# A nanobody against the Granulicatella protein HMPREF0446_00817

The nanobody covers a largely helical surface of the UPF0342 protein HMPREF0446_00817 from Granulicatella. Aromatic and aliphatic side chains mingle there with amides and glutamates, beside a short acidic loop.

Target sequence: MSNLYDTANQLERELRQSEEFAAVKSAFEAVQQSEEAKALFEEFRDMNAKFLQKQVNGEELTEEDSTYANDLYQKASSNEAIQTLMQAEQRLNTVMQDINRILTTSLQELYQ

Starting nanobody, numbered sequentially along the chain: QVQLQESGGGLVQAGGSLRLSCAASGSSISNDTVGWYRQAPGKEREFVAAITGDGITRYRDSVKGRFTISRDNAKNTVYLQMNSLKPEDTAVYYCAAYNPALRFSQVYWGQGTQVTVSS

Backbone model:
Amino acid sequence: MSNLYDTANQLERELRQSEEFAAVKSAFEAVQQSEEAKALFEEFRDMNAKFLQKQVNGEELTEEDSTYANDLYQKASSNEAIQTLMQAEQRLNTVMQDINRILTTSLQELYQ
Amino acid sequence: QVQLQESGGGLVQAGGSLRLSCAASGSSISNDTVGWYRQAPGKEREFVAAITGDGITRYRDSVKGRFTISRDNAKNTVYLQMNSLKPEDTAVYYCAAYNPALRFSQVYWGQGTQVTVSS
Repeated sequence: MSNLYDTANQLERELRQSEEFAAVKSAFEAVQQSEEAKALFEEFRDMNAKFLQKQVNGEELTEEDSTYANDLYQKASSNEAIQTLMQAEQRLNTVMQDINRILTTSLQELYQ
Repeated sequence: QVQLQESGGGLVQAGGSLRLSCAASGSSISNDTVGWYRQAPGKEREFVAAITGDGITRYRDSVKGRFTISRDNAKNTVYLQMNSLKPEDTAVYYCAAYNPALRFSQVYWGQGTQVTVSS
């Protein structure tokens, strides 16, 4: 009866019910209610897309790219709604990384 | 806040080897893409090598086959093994790290370590 996919779906349901997920959802809703926060969020999304495109094309981040990213990060840190979303996402990311580590440990041990 | 510290630089004769270390403190960089960059006097900082959190590596063409980037997540450290060094490899070497999985990620830089290759 139980198989890997049933277990994965149960994990997803539990993740969706977690305090960490609820915090991200609530914080993102607050960002969407502020034109300033929404604009900062979208600027980050656009920047991340550009950096991903550079990686796919074999291009390197420049010192100018780094300066831009860090200036934008400073603006985001000063916006209350974005700061709340940043903190909530960091907590959820920690959970996701812990889950990923659990899922991959036996394969990593096998092929060491 | 992540802090990066390079070490392992020095003076070496052409053909020699050095191993640079980029040690991180403050937070884990195990999921970060970490790159090595170098800057010679009067030149712009240039890419040398990078390693992703998944272990995918990339190299500048001029160093392929001579340099090897690796990571030790238990020590929160990334290494650059530099073999068959040439005078043109002389530069200050910097490491940089960022987490591409985070929507809001900074790019962290180390202070640099001097590598001097004499002929």

At the start, the binder's CDR3 loop sets Phe104 among the target's Phe41, Phe44, Tyr73, Ile82, Leu85 and Met86, while Arg103 forms a salt bridge with target Glu89. Framework residues Tyr37, Arg45, Phe47 and Trp109 meet the target between Glu60 and Ser66. All structures and binding effects described here, however plausible, are computed rather than measured.

1. Changing the binder's Phe104 to Val has a strongly negative predicted effect. The variant cannot be placed on the target with confidence. Valine is hydrophobic, but probably too short to fill the space that the ring occupies.

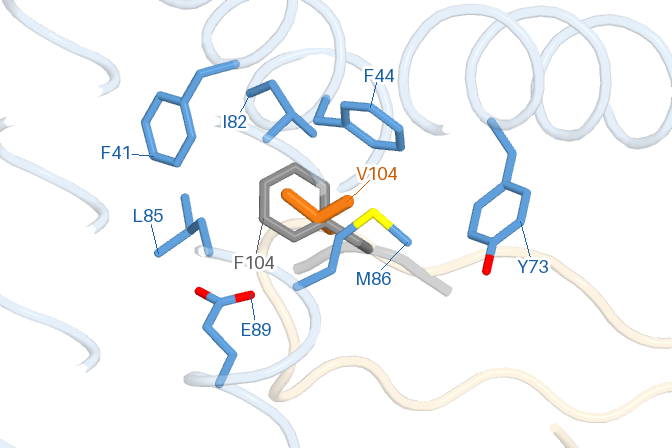
Phe104 to Val, with the old side chain gray, the new one orange, and target residues including Phe41, Phe44 and Tyr73 blue. Here and below, any dashes link polar atoms that lie close in one sampled model; some don't hold up in repeat predictions, and the text doesn't count them.

2. With Phe104 to Ser and Gln106 to Trp, both in CDR3, the predicted effect is strongly negative. No reliable binding mode emerges. Small, polar serine seems a poor partner for a hydrophobic cluster, though tryptophan may also disturb the spot where glutamine meets target Tyr73.

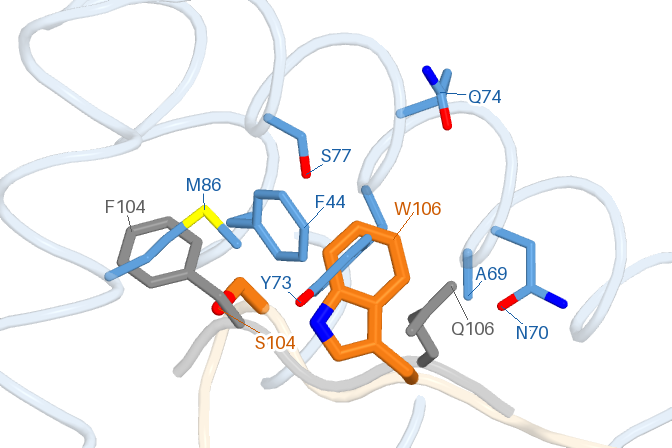
Phe104 to Ser and Gln106 to Trp, laid onto the earlier pose near target Phe44, Asn70 and Tyr73.

3. Asn31 to Asp, in CDR1, is predicted to be neutral. A glancing contact with target Gln97 becomes a hydrogen bond, but binder Arg58 loses its bond to the backbone of target Gln55, perhaps offsetting the gain. The starting nanobody remains the best design so far.

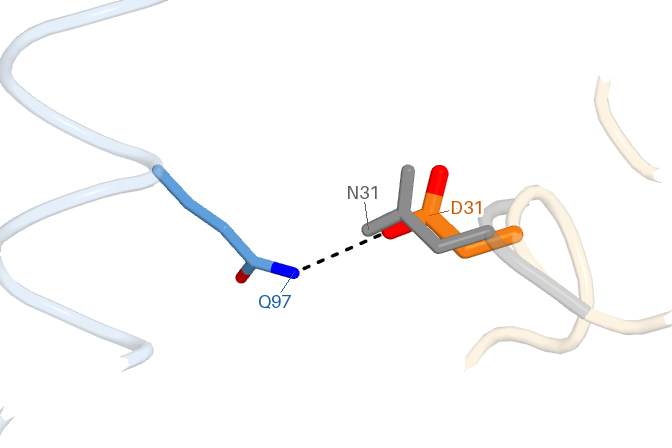
Asn31 to Asp beside target Gln97.

4. Pairing Tyr98 to Trp with Leu102 to Ala in CDR3 gives a positive predicted effect. Tryptophan rests against target Leu61, as tyrosine does, and offers a broader nonpolar face. Position 102 trades contact with target Asn93 for a backbone hydrogen bond to target Asn48, and binder Arg58 settles against target Gly58. Either change could be responsible, and both are carried forward.

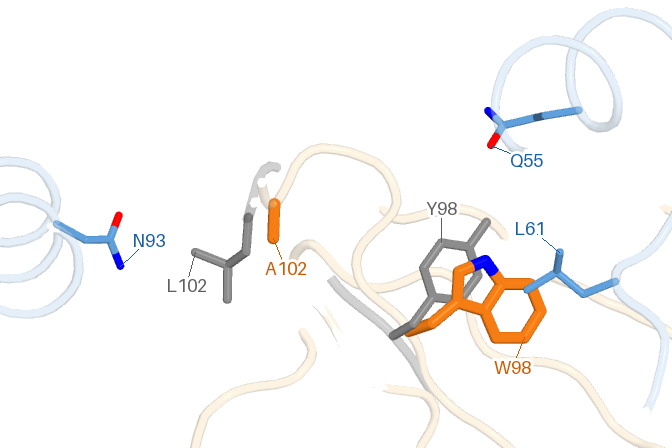
Tyr98 to Trp and Leu102 to Ala, with target Gln55, Leu61 and Asn93.

5. For Ala102 to Asn with Arg103 to Tyr, the predicted effect is strongly negative. Position 102 loses its hydrogen bond and has no lasting partner. Tyr103 keeps the backbone bond to target Asn48 and lies against target Phe41 and Arg45, but cannot form the salt bridge to Glu89. Both losses may matter.

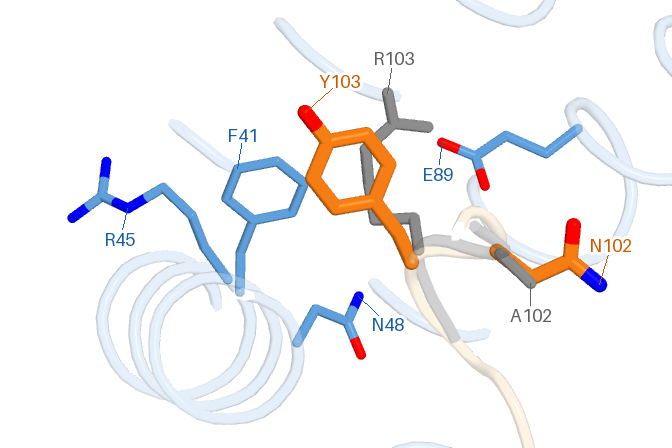
Ala102 to Asn and Arg103 to Tyr, with target Phe41, Arg45, Asn48 and Glu89.

6. Arg103 to Thr and Val107 to Gln together have a strongly negative predicted effect. Threonine reduces the salt bridge with target Glu89 to a hydrogen bond. Glutamine bonds to target Ser66, but valine's packing there and its backbone bond to target Asn70 disappear. Binder Tyr37, Arg58 and Trp109 also lose contacts, suggesting a wider loosening.

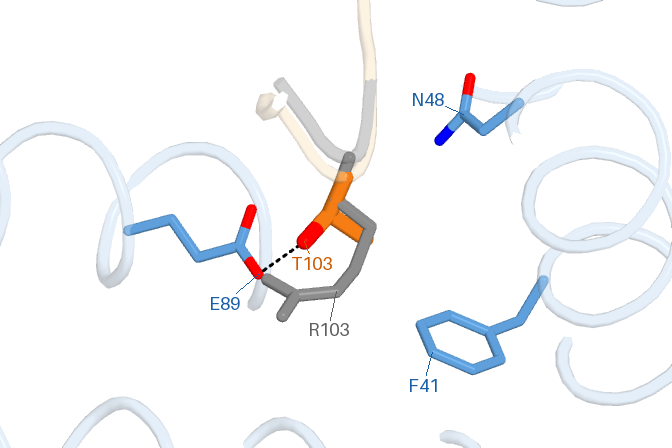
Arg103 to Thr, with target Phe41, Asn48 and Glu89.

7. The variant carrying Ala102 to Pro and Gln106 to Lys shows a negative predicted effect. Lysine reaches target Asn70 as well as Tyr73, and binder Thr33 gains a hydrogen bond to target Gln55. Proline, however, only grazes target Asn48. Its ring restricts the backbone and removes the amide hydrogen, which may explain the missing bond there.

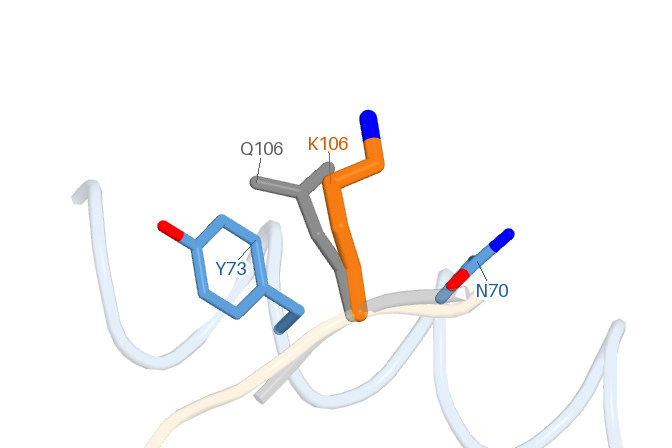
Gln106 to Lys beside target Asn70 and Tyr73.

8. When Arg58 to Tyr in CDR2 accompanies Val107 to Thr, the predicted effect is strongly negative, and the variant's placement is uncertain. In the best design so far, Arg58 holds the target's acidic loop through the Gly58 backbone and a salt bridge with Glu60. Tyrosine lacks that charge, while threonine adds polarity where valine meets target Ser66. Their separate costs are unknown.

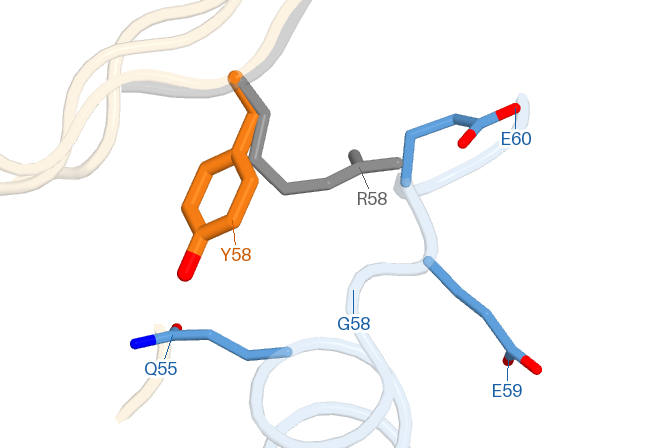
Arg58 to Tyr, laid onto the earlier pose near target Gly58, Glu59 and Glu60.

9. Arg58 to Ala plus Arg103 to Asn is strongly negative in its predicted effect. No dependable complex is obtained. The changes remove the charged partners of target Glu60 and Glu89, plausibly weakening separate parts of the interface at once.

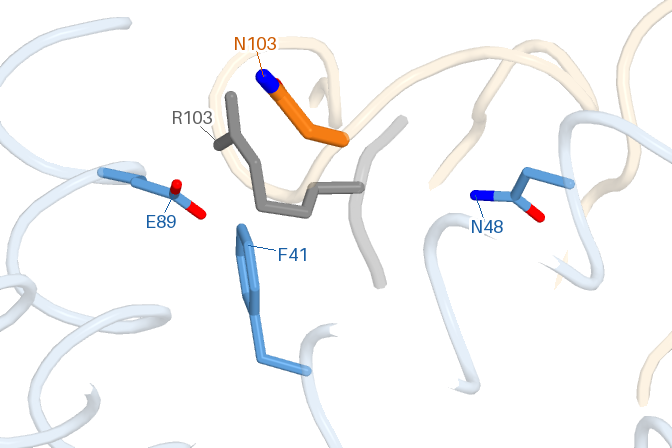
Arg103 to Asn, with target Phe41, Asn48 and Glu89.

10. The predicted effect of Phe104 to Trp with Gln106 to Arg is positive. Tryptophan keeps the hydrophobic neighbours of phenylalanine and adds a hydrogen bond to target Glu89; an indole, with its NH group, seems well suited to a nonpolar site edged by an acid. Arginine preserves the contact with target Tyr73. Binder Thr33 and Thr52 engage target Gln55, while Arg103 leaves target Phe41. The credit cannot be divided, and both changes join the best design so far.

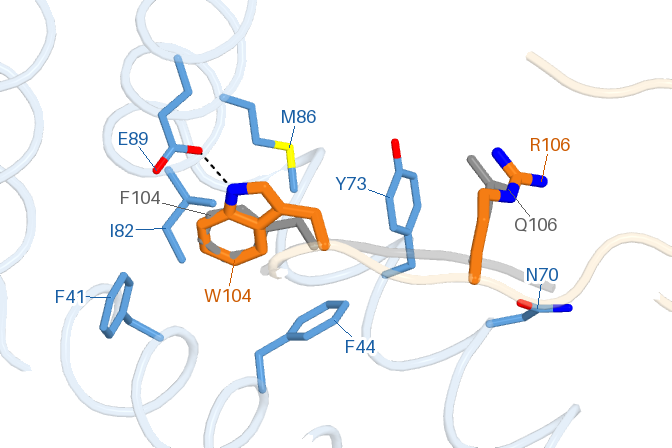
Phe104 to Trp and Gln106 to Arg, with target Phe41, Phe44, Tyr73 and Glu89.

11. Combining Arg103 to Ser with Arg106 to Pro produces a strongly negative predicted effect, with no trustworthy placement. Serine cannot supply the salt bridge to target Glu89, and proline may distort CDR3 where it passes target Tyr73.

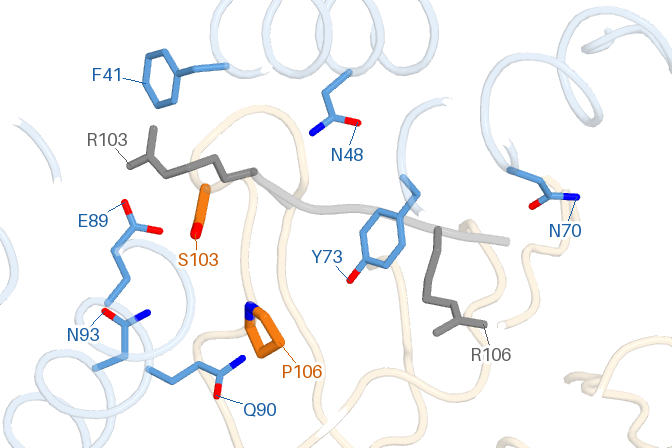
Arg103 to Ser and Arg106 to Pro, with target Asn48, Tyr73 and Glu89.

12. With Arg58 to Asn and Arg103 to Leu, the predicted effect is strongly negative. The hydrogen bonds to target Gly58 and Asn48 survive, and leucine adds contact with target Phe41. The salt bridges to target Glu60 and Glu89 are gone, however, suggesting that packing does not replace charge at one or both positions.

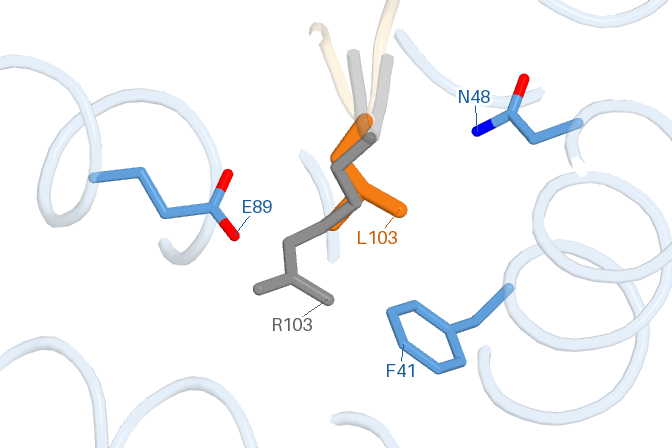
Arg103 to Leu, with target Phe41, Asn48 and Glu89.

13. Changing Thr33 to Glu in CDR1 leaves predicted binding essentially unchanged. Either side chain forms a hydrogen bond with target Gln55, so the added charge appears to offer little. Threonine stays.

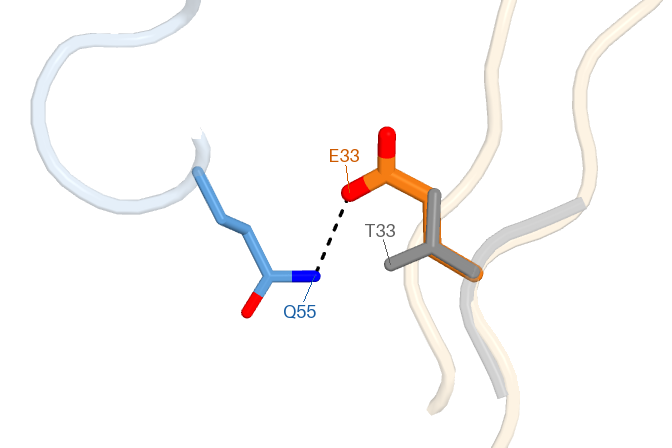
Thr33 to Glu beside target Gln55.

14. On its own, Arg106 to Ile has a negative predicted effect. Isoleucine keeps the contact with target Tyr73 and adds Asn70, so its own contacts do not explain the result. Nearby, binder Trp104 loses touch with target Leu85, and Ser105 loses its hydrogen bond to target Asn48. The branched side chain may shift the loop.

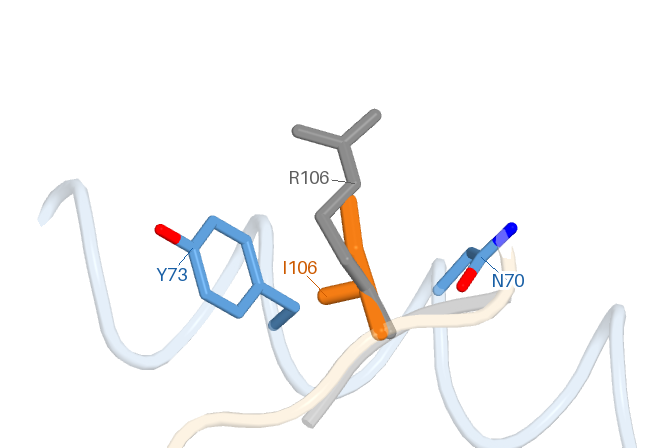
Arg106 to Ile beside target Asn70 and Tyr73.

15. Pro100 to Gln and Ser105 to Asp, both in CDR3, have a neutral predicted effect. Position 100 stays against target Gln55 and exchanges contact with Leu52 for a hydrogen bond to the Phe51 backbone. Aspartate gives up serine's bond to target Asn48 and only brushes Phe44 and Tyr73. Binder Thr33, Thr52 and Ala102 also lose contacts. The new bond may compensate, but neither change is kept.

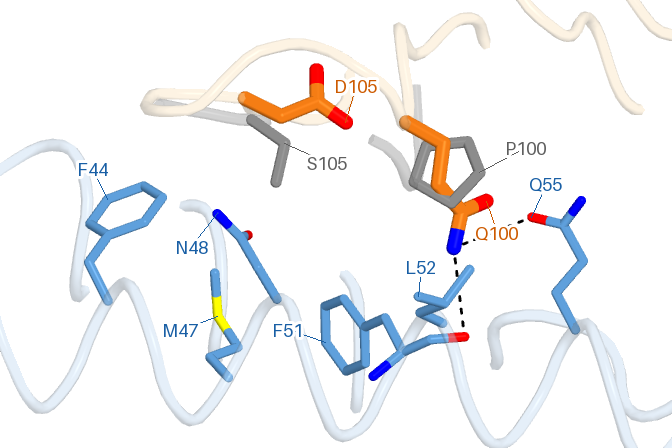
Pro100 to Gln and Ser105 to Asp, with target Asn48, Phe51, Leu52 and Gln55.

16. For Ser105 to Leu, the predicted effect is positive. Leucine abandons the hydrogen bond to target Asn48 and lies against target Phe51. Covering this aromatic side chain apparently outweighs both that bond and the contacts that binder Thr33 and Thr52 lose with target Gln55. The change is kept.

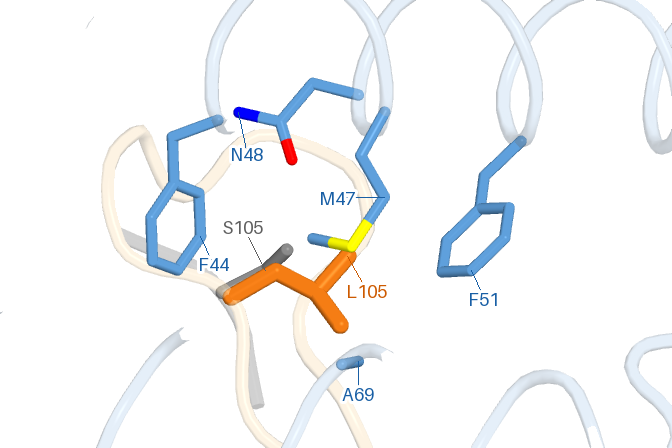
Ser105 to Leu, with target Phe44, Met47, Asn48 and Phe51.

Variant 16 is the best design overall, with predicted binding far better than at the start and a confidently modelled interface. It carries Tyr98 to Trp, Leu102 to Ala, Phe104 to Trp, Ser105 to Leu and Gln106 to Arg.

Final sequence: QVQLQESGGGLVQAGGSLRLSCAASGSSISNDTVGWYRQAPGKEREFVAAITGDGITRYRDSVKGRFTISRDNAKNTVYLQMNSLKPEDTAVYYCAAWNPAARWLRVYWGQGTQVTVSS

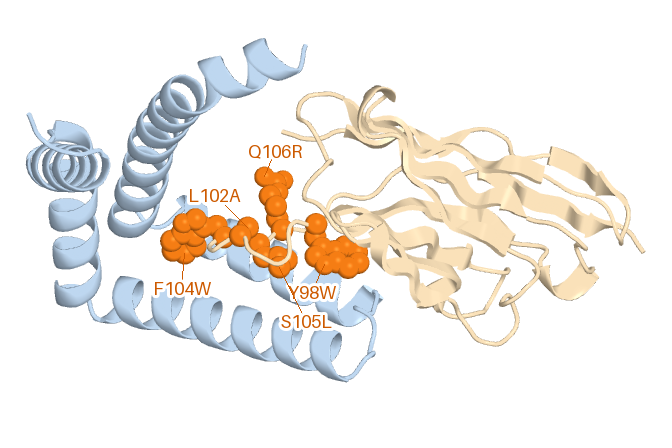
The final complex, with the target pale blue, the binder pale orange and the side chains that differ from the start as orange spheres.

Against this target, the predictions favor a large aromatic side chain at binder position 104, seated in the hydrophobic cluster, and leucine at 105 against target Phe51. They favor arginines at 58 and 103, opposite target Glu60 and Glu89, although these are replaced only in paired changes. Arginine also fares better than isoleucine at 106. Trp98 and Ala102 are favored as a pair, in an interface where the backbones of positions 102 and 103 bond to target Asn48 and that of Val107 bonds to target Asn70. The CDR1 changes tried make little difference. The predictions argue against shrinking position 104 or removing either salt bridge and, less certainly, against proline at 102 or 106 and polar side chains at 107.